The target is EvpL, a type VI secretion system protein from Edwardsiella, or possibly one domain of it: MTAPGGCSKVYWAMMKNKAIWSAIGCLLLSLSGCTSDAAKQQARSSVSWRYGSQAILVNAQTAPDLNSYDGESHSLVLAVVQTRSPDAFYQLIQTPELAGLVLQGGRPPDGILQVSRYALEPGHAFRLVLDRLQEARQVGFIAAFYGLPLTQTSRLFDIPVSVTRSGILFPDWQAAPSPLALDLKLGNSGIGEAESHPLERIPAAPDPASAPTAATPIRLSDSGEP

The starting binder is a nanobody (VHH) of 114 residues: QVQLVESGGGLVQVGGSLRLSCVVSGSTFATGAIGWYRQAPGKRREMVADIMFAVLINYAGSVKGRFTISRDNAKKTSYLQMNNVKPEDTGVYYCRLISEESYWGQGTQVTVSS

Predicted starting complex, target first:
């Protein structure tokens, strides 16, 4: 009873088992590719918005005719703003009385974590380096030009997120914020250029002797929670 | 309707002190720059001091160290403290709000007597 049905049954069982194993193998390979992309996307949806020391760089160039009226250039207040939500920033710049109080060092509204204020002189290049606060999701600026609404002289940028692999045998994708640079050109009566880009790290400050037009901004007191 | 009203002008002896006030109504005072200007008889109106956000302060060289500009946003008021006044400080003093538009007060007379 073993030989005729056993040989054919064994071959059929081996064929079925091979087909099952092949199908499982193909499915596992497909799932492995899909699960890797899905795992990266899942990591991006649960970002660890942690504190980052010296994780924000602002390069600001001011024109010689910065903030001019009556034929004279004037210093500019630049506020670098770290926010939890875009809505809080846009509400701030659309509410002139509130924005004025905050730009003078008053407490910012909820959703704005910190406002770091600088007085920038005309005709210089400035390098501003800030710590990124925990829970910060955006970095923006408010450039307080004479005679312009803040809605025209403010910009907001998302803090970049990078995905890295941890563990060799069992990959665990983690998403975390990356350092950010803002590149600003500030002109007579407005913003010439405003761009952002992610960095792996903040570059070292250039030697003062090799950058004679570089200036140290007057840092005003910060407002917001420590 | 933005309106600026200066007050506190008058007669002051050489070396004395005087405080001018400018009250602003009908504006977003908090985001504007406030300037004080003066005009002596037969001369052009000149900047004396300006202040933006209580932190960006500029003075004319002729008044630096003697005059102090300030602002109180709760009262929508700017002050010009004039100390150690000189005869050349005589003139009509105007406040100016620099915002999306530029607004001027009617002026207040300051006369420095010997």
């Amino acid at each position: 009873m073993t030989a005729p049905g056993g040989c054919s049954k064994v071959y059929w069982a081996m064929m079925k088992n091979k087909a099952i194993w092949s199908a499982i193998g193909c499915l596992l390979l497909s799932l492995s590719g899909c699960t890797s992309d899905a795992a990266k996307q899942q990591a991006r949806s649960s970002v660890s918005w942690r504190y980052g020391s010296q994780a924000i760089l602002v390069n600001a160039q001011t024109a010689p005719d910065l903030n001019s009226y009556d034929g004279e250039s004037h210093s500019l207040v630049l506020a670098v703003v770290q926010t939890r939500s875009p809505d809080a920033f846009y509400q701030l710049i659309q509410t002139p009385e509130l924005a004025g109080l905050v730009l003078q060092g008053g407490r910012p509204p909820d959703g704005i974590l910190q406002v770091s204020r600088y007085a920038l002189e005309p005709g210089h290049a400035f390098r501003l380096v800030l710590d990124r606060l925990q829970e910060a999701r955006q970095v923006g600026f408010i450039a307080a030009f004479y005679g312009l609404p803040l809605t025209q002289t403010s910009r907001l940028f998302d803090i970049p997120v990078s995905v890295t692999r941890s563990g060799i045998l069992f990959p665990d994708w983690q998403a975390a914020p990356s350092p950010l640079a803002l590149d600003l050109k500030l002109g007579n009566s407005g913003i010439g250029e405003a761009e952002s880009h992610p960095l792996e790290r903040i570059p070292a400050a250039p030697d003062p002797a090799s950058a004679p037009t570089a200036a140290t901004p007057i840092r005003l007191s910060d407002s917001g929670e420590p | 309707q933005v309106q600026l009203v200066e007050s506190g002008g008058g007669l002051v002896q050489v070396g004395g002190s005087l405080r001018l006030s400018c009250v602003v109504s009908g504006s977003t005072f908090a985001t504007g720059a406030i300037g004080w200007y003066r005009q002596a008889p037969g001369k052009r109106r000149e900047m004396v001091a300006d202040i933006m956000f209580a932190v960006l302060i500029n003075y004319a060289g002729s008044v630096k160290g003697r005059f102090t500009i300030s602002r109180d946003n709760a009262k929508k008021t700017s002050y010009l403290q004039m100390n150690n006044v000189k005869p050349e400080d005589t003139g009509v003093y105007y406040c100016r709000l620099i915002s999306e538009e530029s607004y001027w007060g009617q002026g207040t007379q300051v006369t420095v007597s010997s």

The site on EvpL combines a helical stretch from Pro96 to Gln104, a hydrophobic strand surface around Leu76, Val77 and Ala144, and loops bearing Tyr69, Asp70, Tyr146 and Pro149. Of the nanobody's three binding loops, CDR1 mainly faces the helix, CDR2 the strands and CDR3 the target's loops. Residues are numbered sequentially along each chain, without an antibody numbering scheme.

All structures and effects on binding are computational predictions, not measurements. Each variant is made from, and compared with, the current lead, the best design so far. Substitutions always refer to the binder.

## Variant 1: positions 53 and 54

The pair p.Phe53Leu + p.Ala54Ser alters CDR2, where Phe53 rests against target Val77, Leu103, Gln104 and Ala144, and Ala54 has no lasting contact. Once both are in the sequence, predicted affinity is higher, and the variant becomes the current lead.

Leu53 keeps the contacts with target Val77, Leu103 and Gln104, while Ser54 adds a hydrogen bond to Gln104. A hydroxyl suits that amide, and leucine may suffice for the hydrophobic patch, but their contributions cannot be separated.

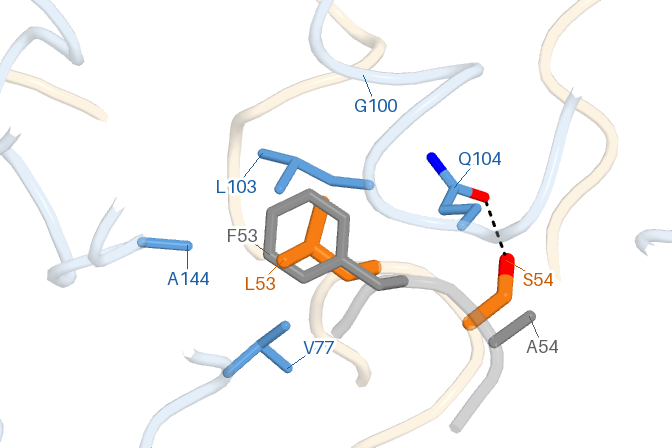
The substitutions p.Phe53Leu + p.Ala54Ser, with old side chains in gray, new ones in orange and target residues, including Val77, Leu103 and Gln104, in blue. In every panel, a dashed line is a polar contact in that particular model; only those that persist from model to model count as bonds in the text.

## Variant 2: positions 55 and 99

In p.Val55Ile + p.Ser99Phe, the outgoing CDR2 valine touches target Leu220, and the CDR3 serine only grazes target Gly147. The computed binding verdict is an improvement, so both substitutions are carried forward.

Ile55 reaches target Val77 as well as Leu220, and Phe99 lies against target Pro149. Binder Arg96 and Ser102 also gain hydrogen bonds to target Tyr69. The larger side chains probably help by burying more nonpolar surface.

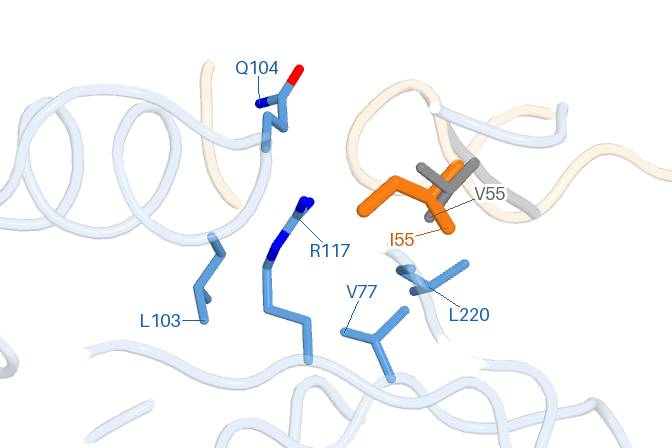
The substitution p.Val55Ile with target Val77, Leu103 and Leu220.

## Variant 3: position 33

The single substitution p.Ala33Val enlarges a CDR1 residue that sits against target Tyr146. After this change, the binder shows a predicted loss in affinity relative to the current lead, which stays in place.

Val33 touches both target Tyr146 and Tyr69. The latter trades its hydrogen bond with binder Arg96 for one with binder Asp50, and binder Thr31 leaves target Pro96. In this setting, the added bulk appears to disturb neighboring contacts.

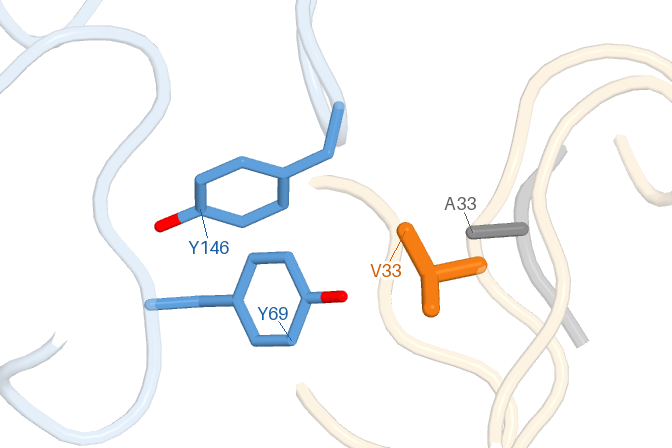
The substitution p.Ala33Val with target Tyr69 and Tyr146.

## Variant 4: positions 29 and 33

Both halves of p.Phe29Lys + p.Ala33Trp lie in CDR1, where Phe29 brushes target Glu97 and Ala33 meets target Tyr146. If they are made, the binder is expected to bind far worse, and they are dropped.

No reliable binding arrangement emerges, so there are no new contacts to interpret. Tryptophan may be too large beside target Tyr146, although the lysine could also unsettle CDR1.

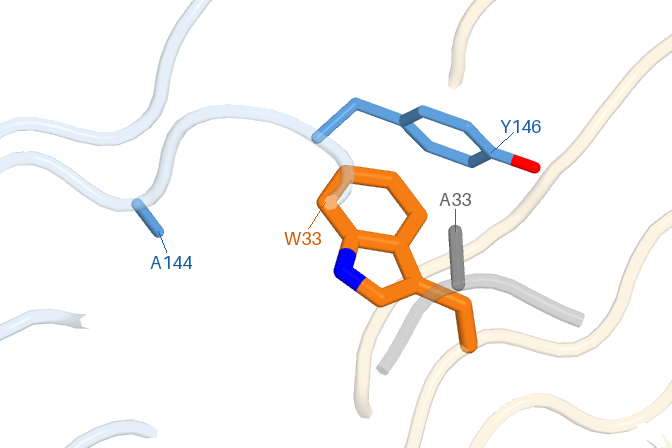
The substitution p.Ala33Trp with target Ala144 and Tyr146.

## Variant 5: positions 28 and 100

Before p.Thr28Ser + p.Glu100Arg, Thr28 touches target Pro96, while Glu100 touches target Pro149 and shares a backbone hydrogen bond with target Gly147. Once the pair is in the sequence, modelled affinity is much lower, and neither is kept.

The binder's placement becomes uncertain. Either the lost methyl group in CDR1 or the longer, oppositely charged side chain in CDR3 could be responsible.

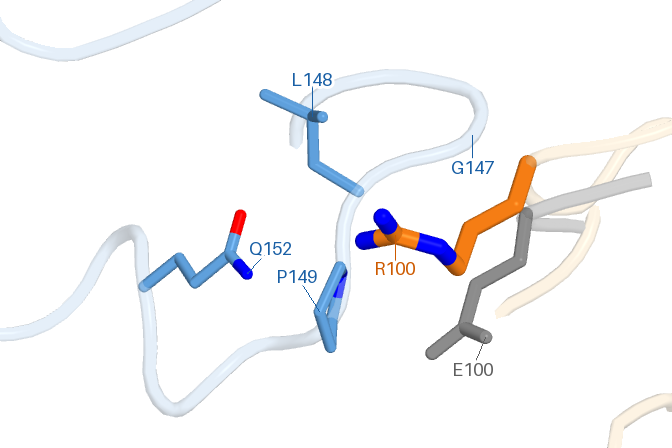
The substitution p.Glu100Arg with target Gly147, Leu148, Pro149 and Gln152.

## Variant 6: position 31

The substitution p.Thr31Pro replaces a CDR1 threonine that contacts target Pro96, Ala99 and Leu150 in the current lead. With proline in the binder, the predicted verdict is improved binding, and this becomes the current lead.

Pro31 settles against target Pro96 and Gly100. Nearby, binder Thr28 reaches target Glu97, and binder Ala30 gains a backbone hydrogen bond to Glu97 and a contact with target Leu101. Binder Ser102 loses its bond to target Tyr69. Proline restricts the backbone and plausibly holds CDR1 in a shape that fits the helix.

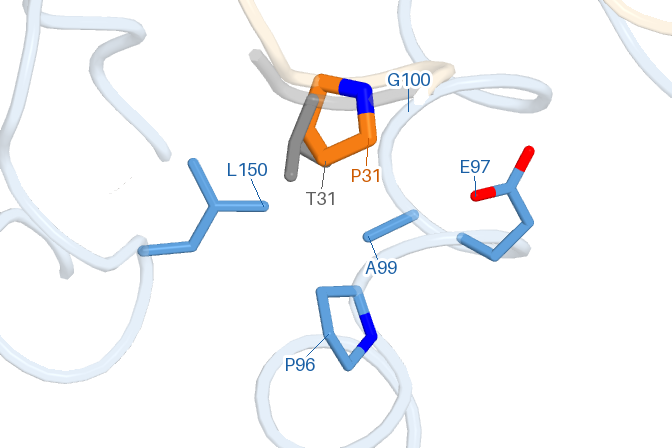
The substitution p.Thr31Pro with target Pro96, Glu97, Ala99, Gly100 and Leu150.

## Variant 7: positions 32 and 33

In p.Gly32Ala + p.Ala33Val, the glycine being replaced has no stable target contact, and the alanine lies against target Tyr146. After both changes, the binder shows a computed gain in affinity over the current lead and takes its place.

Ala32 likewise makes no lasting contact, and Val33 touches only target Tyr146. Binder Asn58 gains a hydrogen bond to that tyrosine, while binder Arg96 stops packing against target Tyr69. Because the same valine was unfavorable in variant 3, context appears decisive: Ala32, the inherited Pro31 or both may shape the loop to accommodate it.

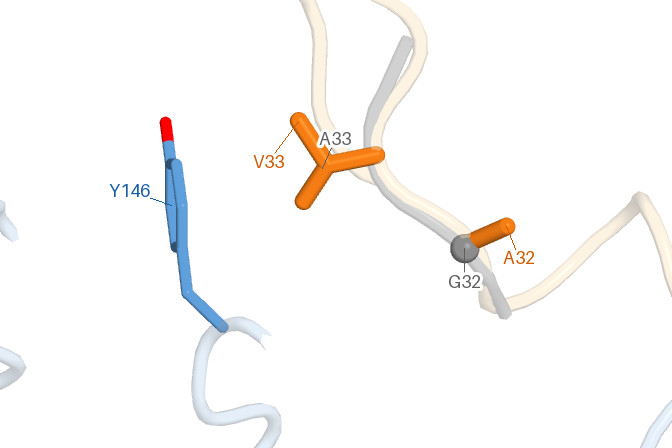
The pair p.Gly32Ala + p.Ala33Val with target Tyr146.

## Variant 8: positions 29 and 99

The pair p.Phe29Leu + p.Phe99Ile removes two aromatic rings. Phe29 bonds through its backbone to target Glu97, and Phe99 now rests on target Pro96. If both changes are made, the binder is predicted to bind much worse, so the phenylalanines stay.

Leu29 has no persistent contact, and Ile99 makes a backbone hydrogen bond to target Gly147 in place of the Pro96 contact. Binder Thr28 loses target Pro96, and binder Ala30 loses target Glu97. One or both rings may therefore help seat CDR1 on the helix.

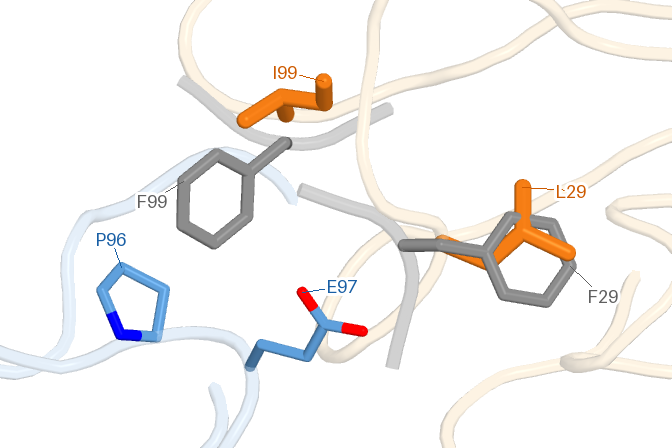
The pair p.Phe29Leu + p.Phe99Ile with target Pro96 and Glu97.

## Variant 9: positions 56 and 99

With p.Leu56Thr + p.Phe99Pro, the binder gives up a CDR2 leucine spanning target Ser75, Leu76 and Val77, and the ring on target Pro96. Once these are in the sequence, expected affinity is far lower, and the current lead stands.

The complex cannot be modelled with confidence. Threonine brings polarity to a largely hydrophobic patch, and proline may distort CDR3 as well as removing its ring.

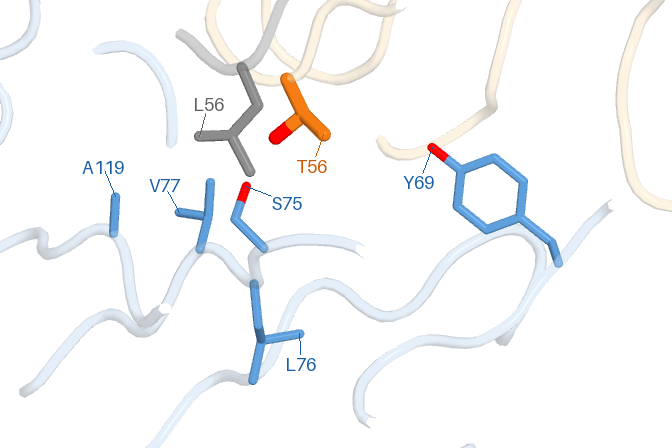
The substitution p.Leu56Thr with target Ser75, Leu76 and Val77.

## Variant 10: positions 28 and 99

The pair p.Thr28Lys + p.Phe99Leu changes two residues that share target Pro96, with Thr28 also touching target Glu97. The computed verdict is greatly worsened binding, and the variant is set aside.

No dependable arrangement is found. Lysine might seem a natural partner for target Glu97, but any attraction apparently fails to offset the cost of losing the threonine, the ring or both.

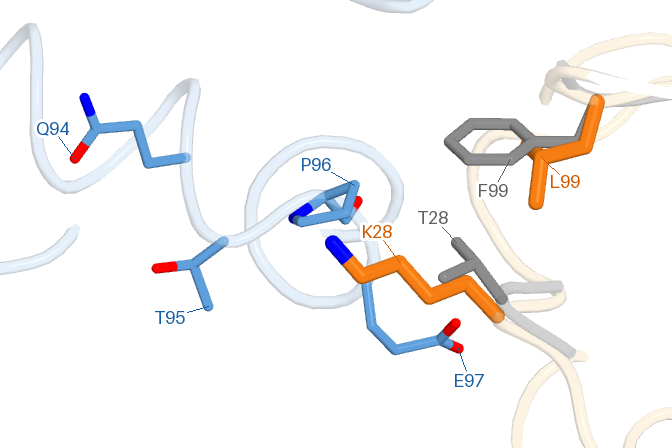
The p.Thr28Lys + p.Phe99Leu variant laid onto the earlier design's pose, with target Gln94, Thr95, Pro96 and Glu97.

## Variant 11: positions 56 and 99

In p.Leu56Tyr + p.Phe99Leu, the outgoing leucine covers target Ser75, Leu76 and Val77, and the phenylalanine meets target Pro96. After the exchange, the binder shows a large predicted loss in affinity relative to the current lead, which is retained.

The new contacts are too uncertain to read. Tyrosine may crowd the strand surface. However, every variant that replaces Phe99 has fared badly, which suggests a role for that ring, although none changes it alone.

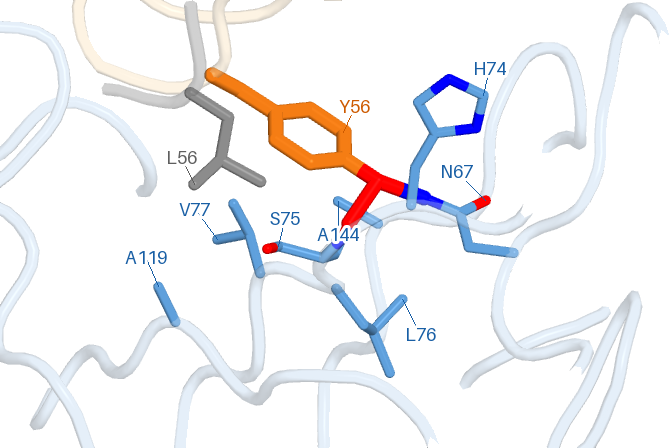
The substitution p.Leu56Tyr with target His74, Ser75, Leu76 and Val77.

## Variant 12: positions 30 and 31

The pair p.Ala30Tyr + p.Pro31Asp faces the helix. Ala30 nestles against target Glu97, Gly100 and Leu101, with backbone hydrogen bonds to Glu97 and Gln104, and Pro31 touches target Pro96 and Gly100. If both are replaced, the binder is expected to bind far worse, and the pair is discarded.

There is no trustworthy model of the complex. Tyrosine may not fit so close to the helix, while aspartate removes proline's constraint and adds negative charge near target Glu97.

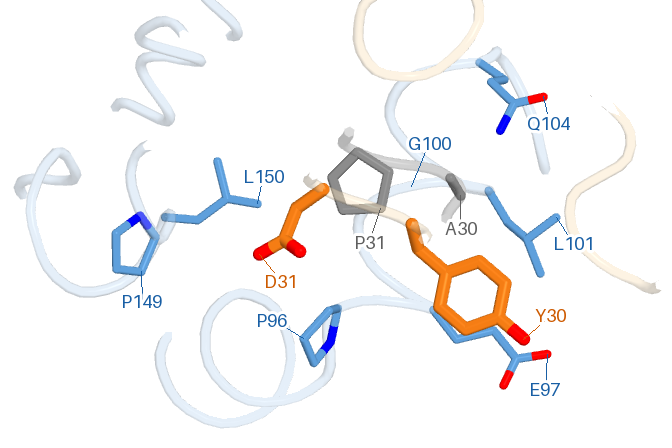
The pair p.Ala30Tyr + p.Pro31Asp with target Pro96, Glu97, Gly100, Leu101 and Gln104.

## Variant 13: positions 30 and 31

The pair p.Ala30Ser + p.Pro31Asp replaces the same two residues lying along the target helix. Once it is in the sequence, predicted affinity is much lower, and the current lead is unchanged.

The binder shifts. Ser30 touches target Pro96 and bonds to Glu97, while Asp31 meets target Pro96 and Pro149. Binder Phe29 loses its bond to target Glu97, and binder Leu53 leaves target Val77. Since a small residue at position 30 does not rescue the design, the shared Asp31 is a likely, though unproven, cause.

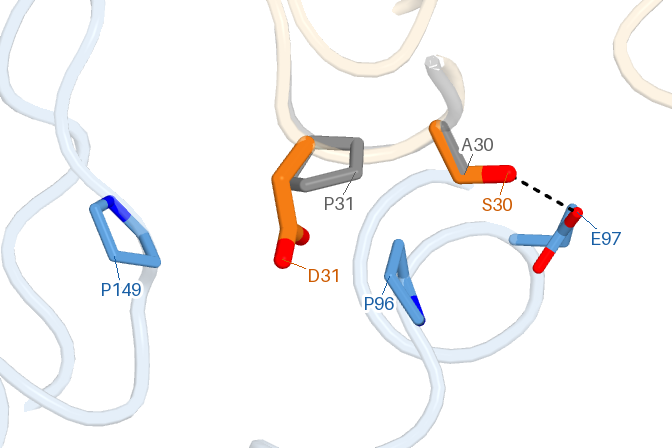
The pair p.Ala30Ser + p.Pro31Asp, with the old binder laid onto the new pose beside target Pro96, Glu97 and Pro149.

## Variant 14: positions 33 and 54

In p.Val33Asp + p.Ser54Lys, charged residues replace the valine on target Tyr146 and the serine bonded to target Gln104. The modelled verdict is sharply worsened binding, so neither is adopted.

The binder finds no convincing placement. Burying aspartate against an aromatic ring is probably costly, and lysine may be too long to reproduce serine's hydrogen bond.

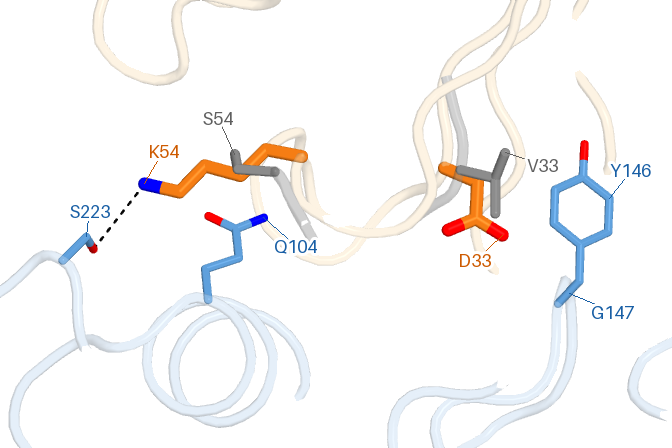
The pair p.Val33Asp + p.Ser54Lys with target Gln104, Tyr146, Gly147 and Ser223.

## Variant 15: positions 55 and 56

Before p.Ile55Leu + p.Leu56Glu, Ile55 contacts target Val77 and Leu220, and Leu56 contacts target Ser75, Leu76 and Val77. Afterward, the binder shows a large computed loss in affinity relative to the current lead, and the pair is dropped.

Leu55 keeps both partners, but Glu56 retains only target Ser75. Binder Asp50 and Asn58 lose their hydrogen bonds to target Tyr146, and Asp50 ends up near the like charge of target Asp70. Glutamate is the likelier cause, since a carboxylate is poorly suited to this hydrophobic surface.

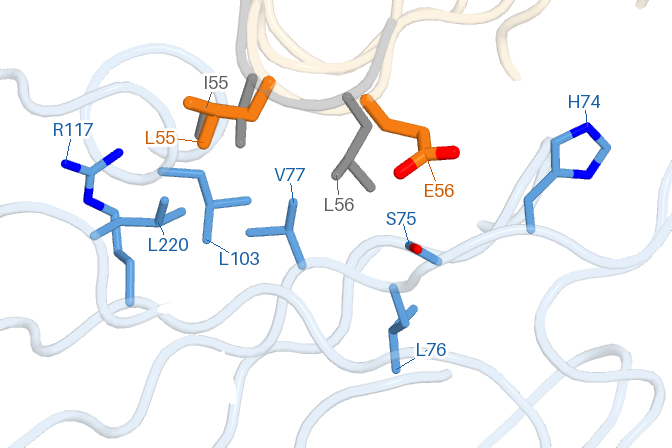
The pair p.Ile55Leu + p.Leu56Glu with target Ser75, Leu76, Val77 and Leu220.

## Variant 16: positions 30 and 96

The pair p.Ala30Leu + p.Arg96Gln replaces the alanine against the target helix and the CDR3 arginine that forms a salt bridge with target Asp70. If it is made, the binder is predicted to bind far worse, and it is not kept.

Leu30 preserves alanine's contacts, whereas Gln96 merely skims target Tyr146. The salt bridge is gone, and binder Asp50 and Met52 lose contact with that tyrosine. This points to the missing arginine, though leucine's bulk may add a cost.

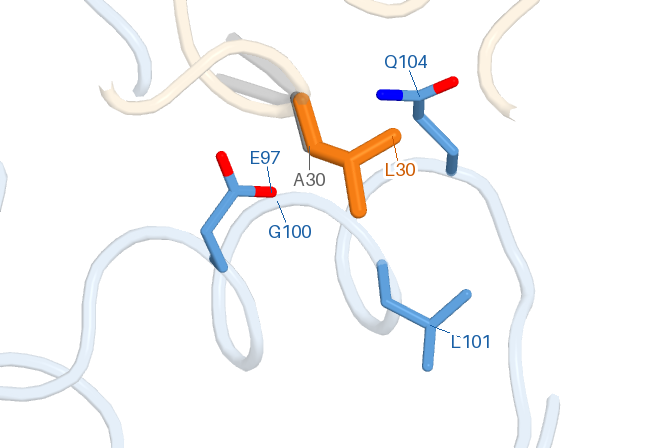
The substitution p.Ala30Leu with target Glu97, Gly100, Leu101 and Gln104.

## Variant 17: position 56

The substitution p.Leu56Val shortens the side chain lying across target Ser75, Leu76 and Val77. After it, the binder shows approximate parity in predicted affinity with the current lead, which keeps its leucine.

Val56 touches only target Ser75, so the other contacts appear dispensable. Glu56 lost the same ones, which suggests that any harm it did came from its charge more than from reduced packing.

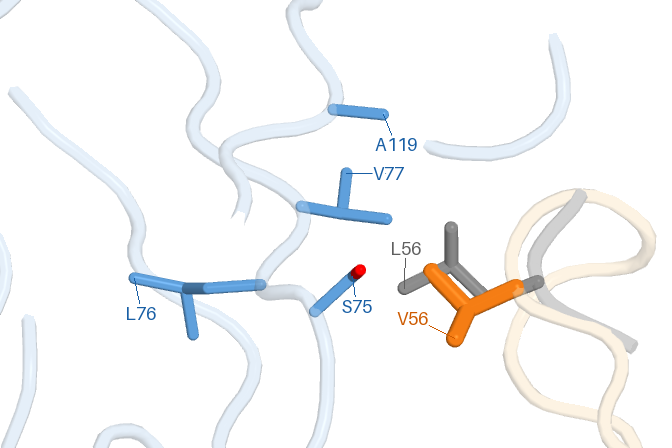
The substitution p.Leu56Val with target Ser75, Leu76, Val77 and Ala119.

## Variant 18: positions 96 and 102

In p.Arg96Glu + p.Ser102Gly, the outgoing arginine pairs with target Asp70, and the serine lightly touches target Tyr69. Once both changes are in the sequence, computed affinity is lower, and the current lead stands.

Glu96 only grazes target Tyr146, and Gly102 has no stable contact. As in variant 16, the salt bridge disappears and binder Asp50 and Met52 lose target Tyr146, suggesting that arginine helps organize this region. The contacts do not explain why the loss is milder here.

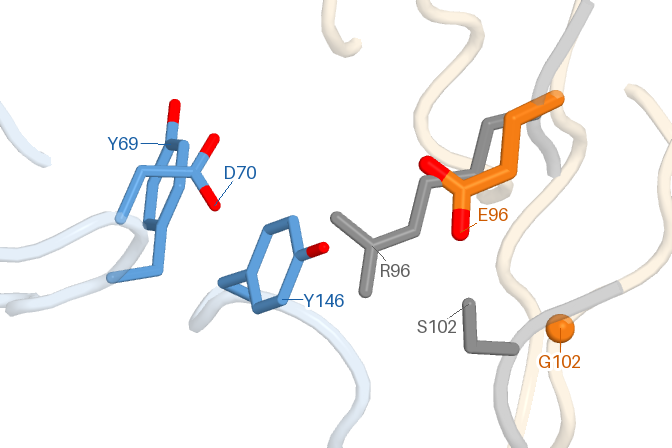
The pair p.Arg96Glu + p.Ser102Gly with target Tyr69, Asp70 and Tyr146.

## The resulting design

Variant 7 is the best design overall, with predicted binding far better than the start and a confidently modelled interface. It carries p.Thr31Pro + p.Gly32Ala + p.Ala33Val + p.Phe53Leu + p.Ala54Ser + p.Val55Ile + p.Ser99Phe.

Its sequence is: QVQLVESGGGLVQVGGSLRLSCVVSGSTFAPAVIGWYRQAPGKRREMVADIMLSILINYAGSVKGRFTISRDNAKKTSYLQMNNVKPEDTGVYYCRLIFEESYWGQGTQVTVSS

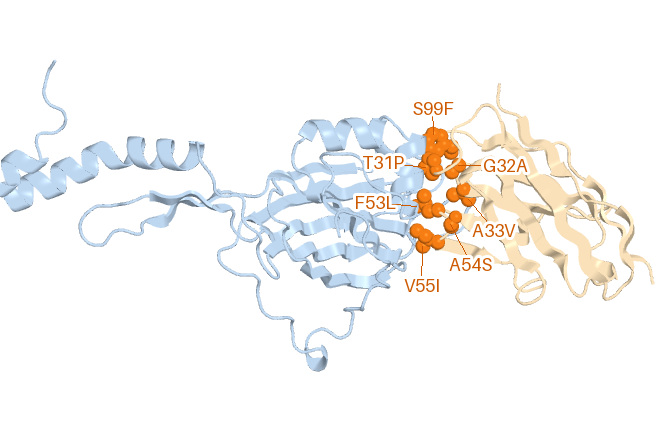
The whole final complex, with the target in pale blue, the binder in pale orange and side chains that differ from the start as orange spheres.

Against the EvpL helix, the predictions favor a compact, constrained CDR1. Binder Pro31 is the only gain traced to a single substitution, and it works alongside Thr28, Phe29 and a small Ala30. Val33 on target Tyr146 is favored only in the loop that also carries Pro31 and Ala32.

In CDR2, they favor aliphatic side chains at positions 53, 55 and 56 around target Val77, with leucine or valine acceptable at 56. Polar partners surround this patch: binder Ser54 and framework Asn73 for target Gln104, and binder Asp50 and Asn58 for target Tyr146. In CDR3, they favor a positive Arg96 opposite target Asp70 and an aromatic Phe99 against target Pro96.

The predictions argue against acidic residues at binder positions 31, 33 and 56, large rings at 30, 33 and 56, basic residues at 28, 29, 54 and 100, and the loss of Arg96 or Phe99. These cautions all come from paired substitutions, so the blame attached to any one residue remains an inference.